# Interface mutations in an antibody Fv against a DUF2218 protein

The target is a DUF2218 domain-containing protein from Sphingomonadaceae.

Target sequence (residues unprefixed): MSFVSKAFVSTASGDKYVQQLIKHWSHRFETSYADGEGLVPFSDVASASFTSDPEGIRIVLRTSGAEEAETLRGVIESHLDRFAFREAPLSYTWEDGR

Starting Fv (heavy chain H:, light chain L:, each numbered sequentially): VH: QVQLQESGPGLVKPSETLSLTCTVSGFSDDDERFHWVRQAPGKGLEWLGVIVGGGDAGYNTPFTSRLTISVDTSKNQFSLKLSSVTAADTAVYYCAREDDEALEHWGQGTLVTVSS VL: EIVLTQSPDFQSVTPKEKVTITCRASQSVYRDLHWYQQKPDQSPKLLIKHGSELQSGIPSRFSGSGSGTDFTLTINSLEAEDAATYYCQQTYGYKLTFGQGTKLEIK

All structures and mutation effects described here come from computational prediction, not from measurement.

## H:Arg33 to Gln, H:Val52 to Ile, L:Tyr92 to Val

Together, these three mutations are predicted to impair binding. L:Tyr92 lies against helical Val75 and Ser78 and hydrogen-bonds to Gly74 and Arg82, whereas valine offers only a backbone hydrogen bond to Ser78. H:Gln33 still bonds to Arg82 but no longer packs there, and H:Ile52 meets Phe83 instead of Phe85. The missing tyrosine is a plausible cause, though not an isolated one. The starting Fv remains the working design.

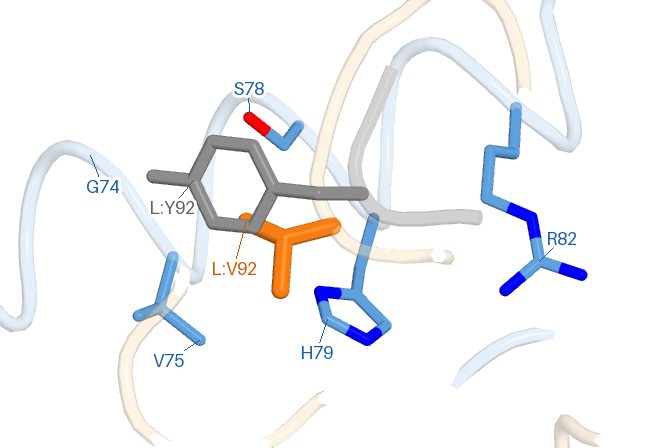
L:Tyr92 (gray) to Val (orange), with target residues Gly74, Val75, Ser78, His79 and Arg82 in blue. Throughout, dashed lines are the polar contacts of just the one model drawn; a bond that most other predictions lack is treated as absent in the text.

## H:Asp100 to Ser, L:Tyr92 to Trp

Predicted affinity decreases sharply with serine and tryptophan at these positions. The Fv cannot be placed reliably, so its new contacts are unknown. Since H:Asp100 only grazes His27 and Arg28, suspicion falls on the tryptophan, which is bulkier than tyrosine and lacks its hydroxyl.

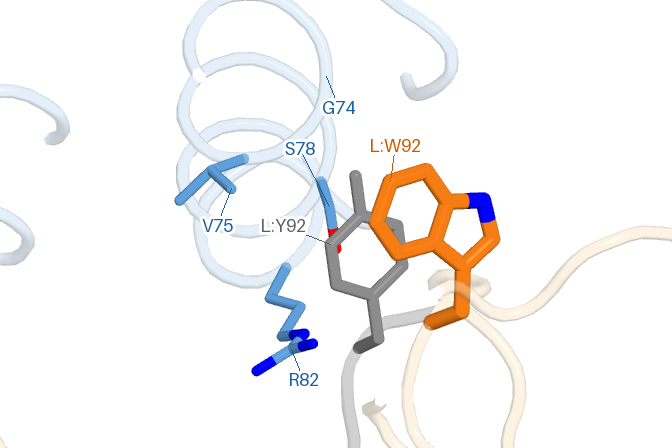
L:Tyr92 to Trp, with Gly74, Val75, Ser78 and Arg82.

## H:Val52 to Asp, H:Leu103 to Phe, L:Arg31 to Ile

This combination is predicted to improve binding and becomes the working design. H:Asp52 retains the valine's contact with Phe85 and adds a salt bridge to Lys16. L:Ile31 brushes Arg28 and removes a positive charge from its vicinity, while neither residue at H:103 steadily touches the target. Better charge complementarity is a reasonable explanation, but the three contributions cannot be separated.

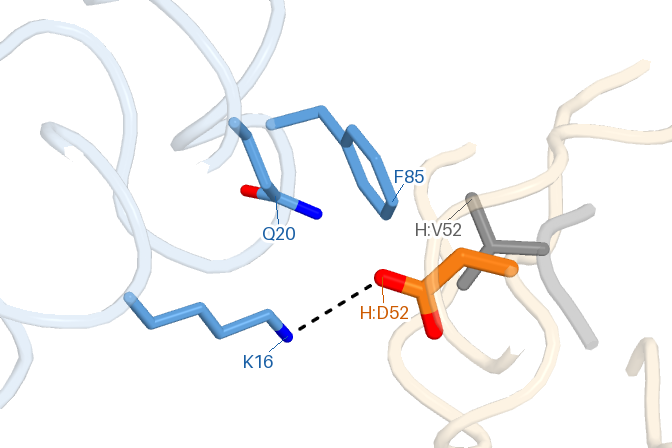
H:Val52 to Asp, with Lys16, Gln20 and Phe85.

## H:Asp52 to Val, H:Asp56 to Ser

The modelled interface deteriorates severely when both aspartates are replaced. Each pairs with Lys16 and rests against Phe85, and H:Asp56 also pairs with Arg86. Valine and serine make only glancing contacts, suggesting that this basic patch needs acidic partners.

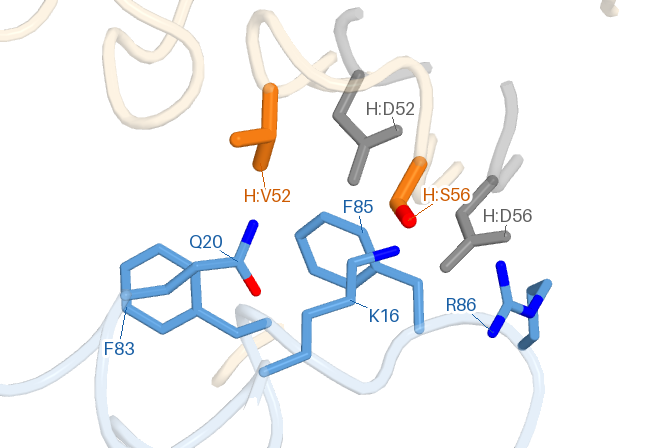
H:Asp56 to Ser and H:Asp52 to Val, with Lys16, Phe85 and Arg86.

## H:Asp56 to Leu, H:Asp100 to Tyr, L:Leu96 to Tyr

With the leucine and two tyrosines, predicted affinity decreases. H:Tyr100 gains a hydrogen bond to His27, and L:Tyr96 lies against Arg82. However, H:Leu56 exchanges two salt bridges for simple contact with Arg86, and H:Asp52 loses Lys16 and Phe85. The new aromatic contacts apparently fail to offset the lost ion pairs.

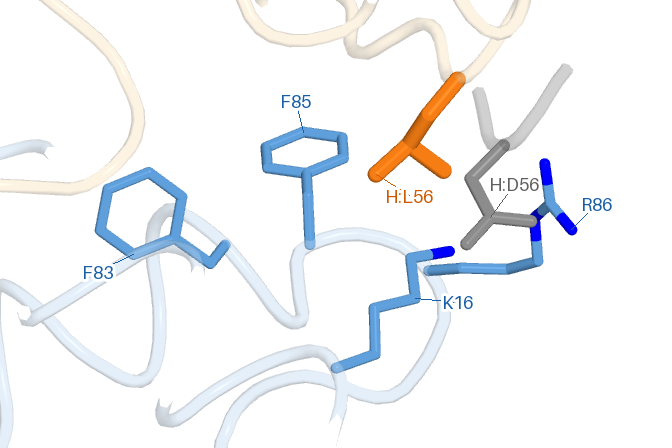
H:Asp56 to Leu, with Lys16, Phe83, Phe85 and Arg86.

## L:His50 to Trp

Tryptophan at L:50 leaves predicted affinity essentially unchanged and is not retained. It contacts Arg28 as histidine does, but without the hydrogen bond. Added packing elsewhere, on His27 and Arg82, may compensate, or the bond may contribute little.

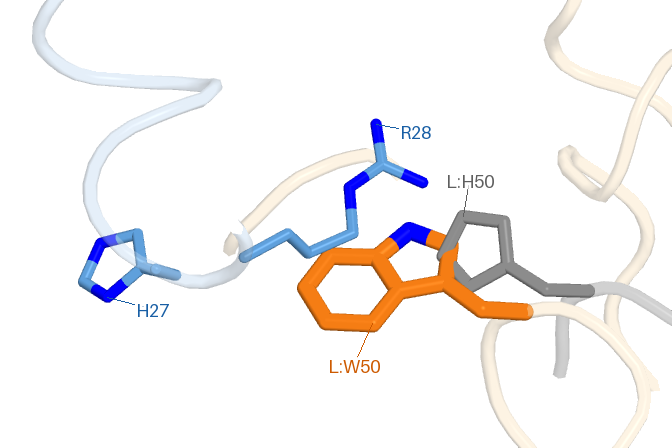
L:His50 to Trp, with His27 and Arg28.

## H:Asp56 to Lys, H:Glu98 to Asn

Replacing these two acids is predicted to impair binding greatly. H:Lys56 still touches Phe85 but places a positive charge beside Lys16, which also loses its bridge to H:Asp52. Neutral H:Asn98 gives up the glutamate's salt bridge to Arg82. Disrupted charge pairing at two sites probably accounts for the large effect.

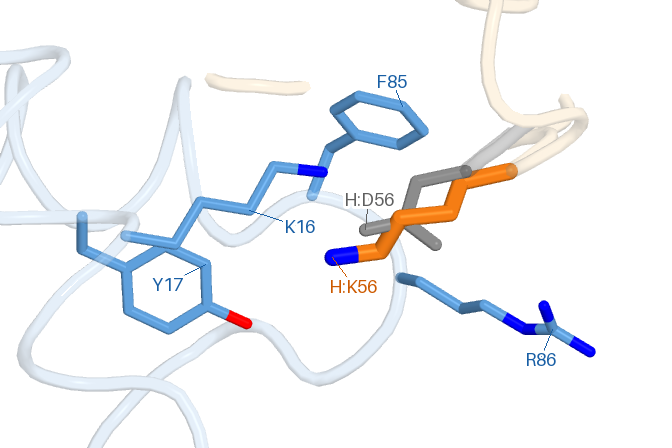
H:Asp56 to Lys, with Lys16, Tyr17, Phe85 and Arg86.

## H:Asp52 to Ser, H:Glu101 to Arg, L:Tyr94 to Phe

The modelled interface deteriorates drastically in this variant, leaving no dependable binding geometry. In the working design, H:Glu101 hydrogen-bonds to His24 and His79, H:Asp52 pairs with Lys16, and L:Tyr94 covers Asp81, Ala88 and Pro89. An arginine near Arg82 could be repelled, and serine cannot form an ion pair, but both explanations remain conjecture.

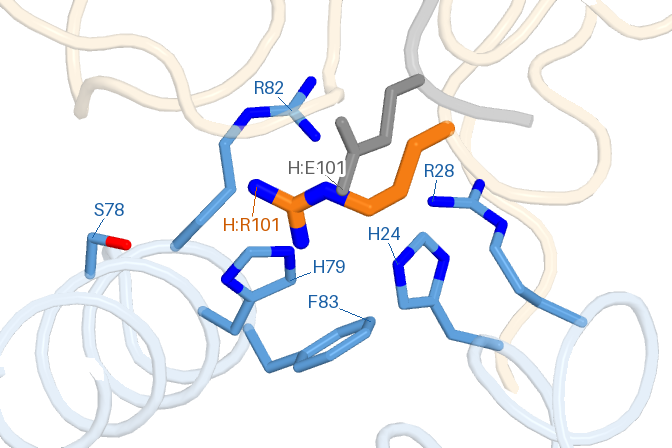
H:Glu101 to Arg, with His24, His79, Arg82 and Phe83.

## H:Ala57 to Thr

Predicted affinity holds steady with threonine at H:57. Both side chains merely skim Phe85 and Arg86, consistent with a peripheral position where a slightly larger residue finds no partner. The working design keeps alanine.

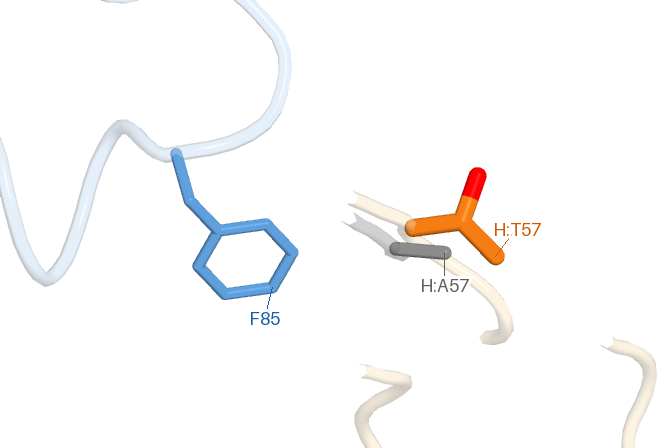
H:Ala57 to Thr, with Phe85.

## H:Asp31 to Asn, L:Lys95 to Leu

Predicted affinity increases with this pair, and both mutations enter the working design. H:Asp31 forms a salt bridge with Lys23, whereas asparagine packs against Gln20 and hydrogen-bonds to it, an interaction well suited to two amides. Neither residue at L:95 has a persistent target contact. The gain could reflect the new partner, the removal of a lysine from a binder facing a basic surface, or both.

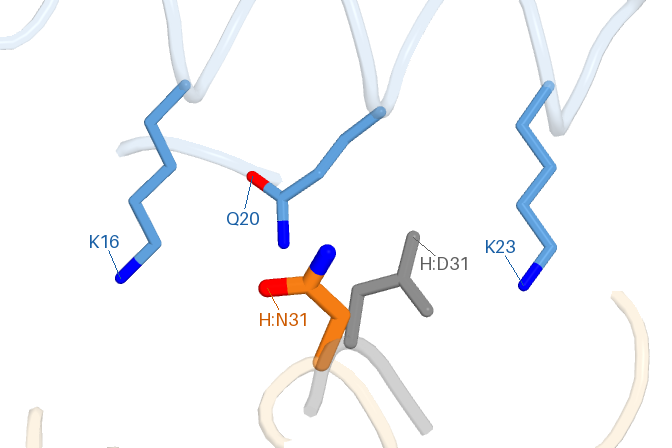
H:Asp31 to Asn, with Lys16, Gln20 and Lys23.

## L:Ile31 to Trp

Tryptophan at L:31 is predicted to impair binding. Its ring rests on Arg28, which isoleucine only brushes, and L:Tyr30 gains contact with Thr71. These additions do not explain the decline.

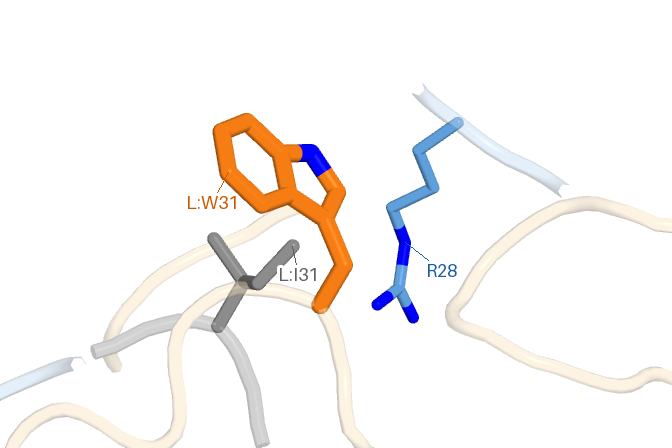
L:Ile31 to Trp, with Arg28.

## L:Asp32 to Ser, L:Tyr94 to Ile

These two light-chain mutations decrease predicted affinity steeply. L:Ile94 preserves the tyrosine's contacts with Asp81, Ala88 and Pro89, but L:Ser32 loses the salt bridge to Arg82 and scarcely reaches His79. Some interactions with Phe85, Arg86 and Arg28 also disappear elsewhere. Loss of the carboxylate is the likelier cause.

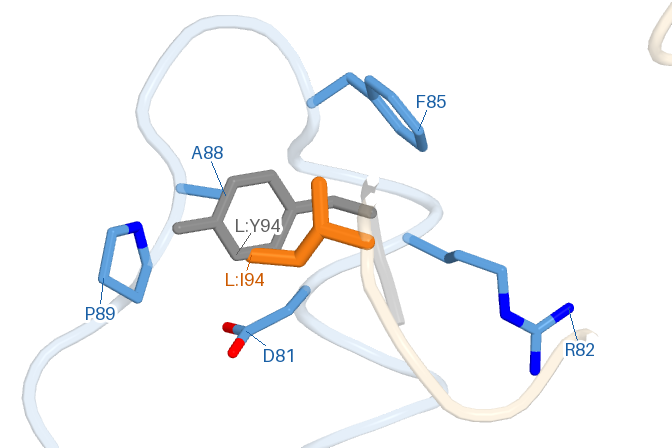
L:Tyr94 to Ile, with Asp81, Ala88 and Pro89.

## H:Asp56 to Gln, L:Tyr30 to Phe, L:Tyr92 to Thr

This triple variant is predicted to impair binding severely, and its position on the target is uncertain. Glutamine lacks the charge that pairs H:Asp56 with Lys16 and Arg86, and threonine lacks the reach of L:Tyr92 toward the Gly74 backbone. Either change seems more disruptive than removing the hydroxyl from L:Tyr30, which lies against Val75.

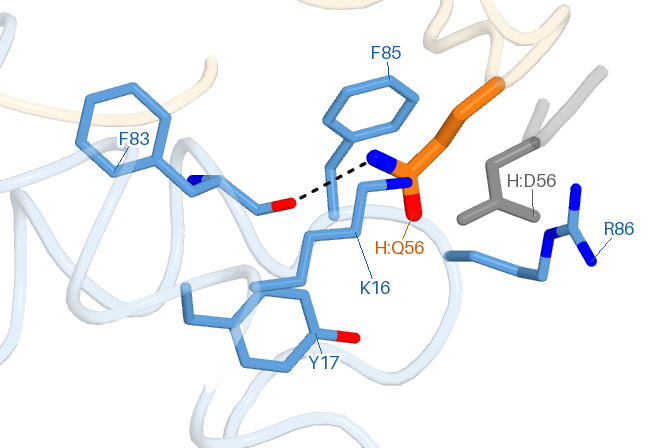
H:Asp56 to Gln, with Lys16, Phe85 and Arg86.

## L:Tyr94 to Ala

Trimming L:Tyr94 to alanine makes little difference to predicted affinity, and tyrosine is retained. Alanine touches Phe85 in place of Asp81, Ala88 and Pro89, while L:Tyr92 gains contact with Val75 and L:Gly93 forms a main-chain hydrogen bond with Ser78. The ring appears dispensable, which further implicates L:Ser32 in the earlier double variant.

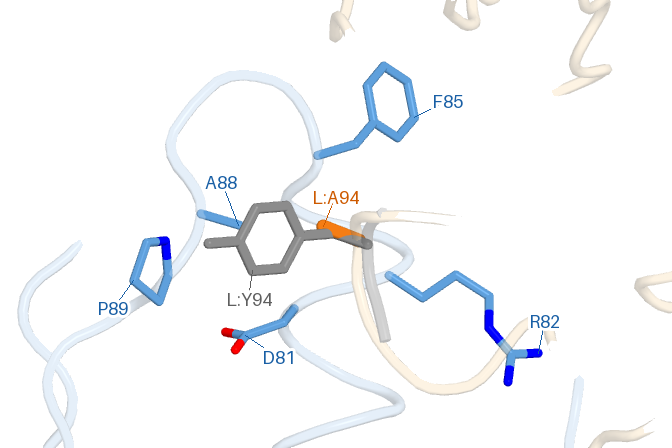
L:Tyr94 to Ala, with Asp81, Phe85, Ala88 and Pro89.

## H:Asp56 to Tyr, L:Gly93 to His

With these two rings introduced, the modelled interface deteriorates. H:Tyr56 lies against Lys16 and Arg86 but cannot balance their charges as aspartate does. L:His93, like glycine, makes only marginal contact, and interactions with Phe85, Arg28 and Pro89 are lost elsewhere. Packing again seems a poor substitute for the salt bridges.

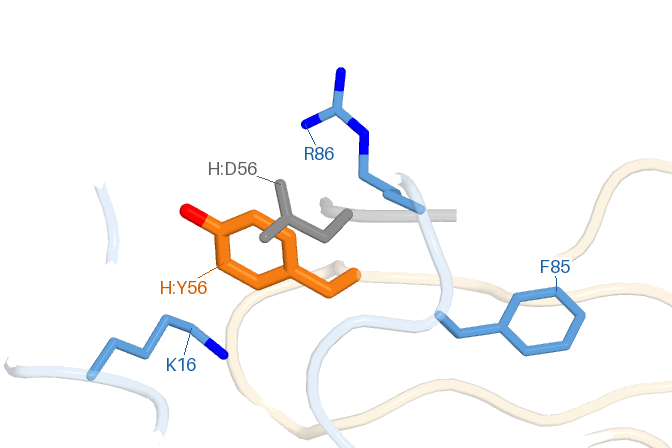
H:Asp56 to Tyr, with Lys16, Phe85 and Arg86.

## H:Glu101 to Leu

Leucine at H:101 increases predicted affinity substantially and joins the working design. It gives up the glutamate's hydrogen bonds to His24 and His79 and its salt bridge to Arg82, but still packs against His24 and Arg82 and now reaches Phe83. Elsewhere, H:Arg33 and H:Asp100 gain hydrogen bonds to Gln20 and His27 respectively, while L:Thr91 loses its backbone bond to Arg82. A nonpolar side chain probably suits these aromatic surroundings because it avoids the cost of stripping water from a carboxylate.

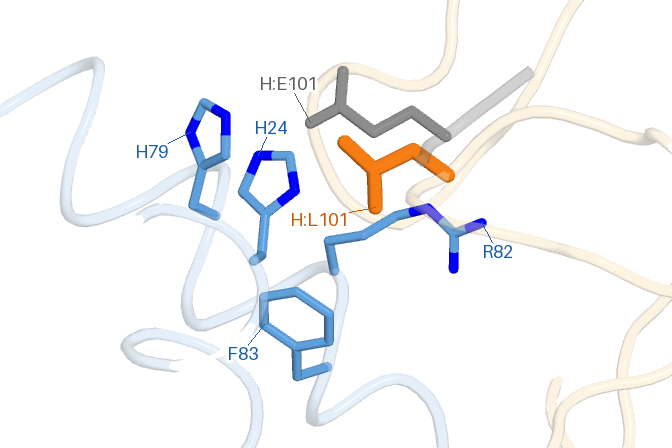
H:Glu101 to Leu, with His24, His79, Arg82 and Phe83.

## The resulting design

The best design carries H:Asp31 to Asn, H:Val52 to Asp, H:Glu101 to Leu, H:Leu103 to Phe, L:Arg31 to Ile and L:Lys95 to Leu. Its interface is confidently modelled, and its predicted affinity is far above that of the starting Fv.

Final sequence: VH: QVQLQESGPGLVKPSETLSLTCTVSGFSDDNERFHWVRQAPGKGLEWLGVIDGGGDAGYNTPFTSRLTISVDTSKNQFSLKLSSVTAADTAVYYCAREDDLAFEHWGQGTLVTVSS VL: EIVLTQSPDFQSVTPKEKVTITCRASQSVYIDLHWYQQKPDQSPKLLIKHGSELQSGIPSRFSGSGSGTDFTLTINSLEAEDAATYYCQQTYGYLLTFGQGTKLEIK

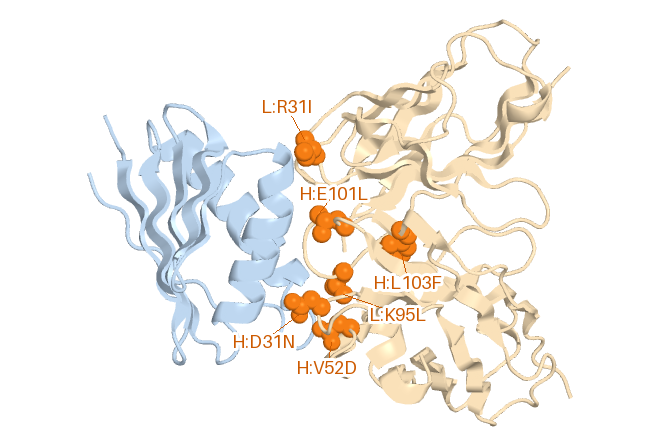
The final complex, with the target in pale blue, the Fv in pale orange and mutated side chains as orange spheres.

## What the predictions favor

The predictions favor acidic residues opposite the target's basic side chains. H:Asp52 and H:Asp56 share Lys16 and Phe85, and H:Asp56 also engages Arg86. H:Glu98 pairs with Arg82, and L:Asp32 interacts with Arg82 or His79, depending on the design. Every variant that removes one of these four acids has lower predicted affinity, although none removes one in isolation.

Not every salt bridge merits keeping. The clearest single-mutation gain comes from hydrophobic leucine at H:101, against His24, Arg82 and Phe83, and a neutral amide at H:31 is compatible with Gln20. Along the helix from Gly74 to His79, tyrosine appears preferred at L:92, since variants carrying valine, tryptophan or threonine there, alongside other mutations, all fare worse. L:50, L:94 and H:57 tolerate the single changes tried.

The models therefore favor keeping the four acids, H:Leu101 and L:Tyr92, while avoiding positive charge at H:56 or H:101, tryptophan at L:31, and packing bought at the expense of the salt bridges to Lys16 and Arg86.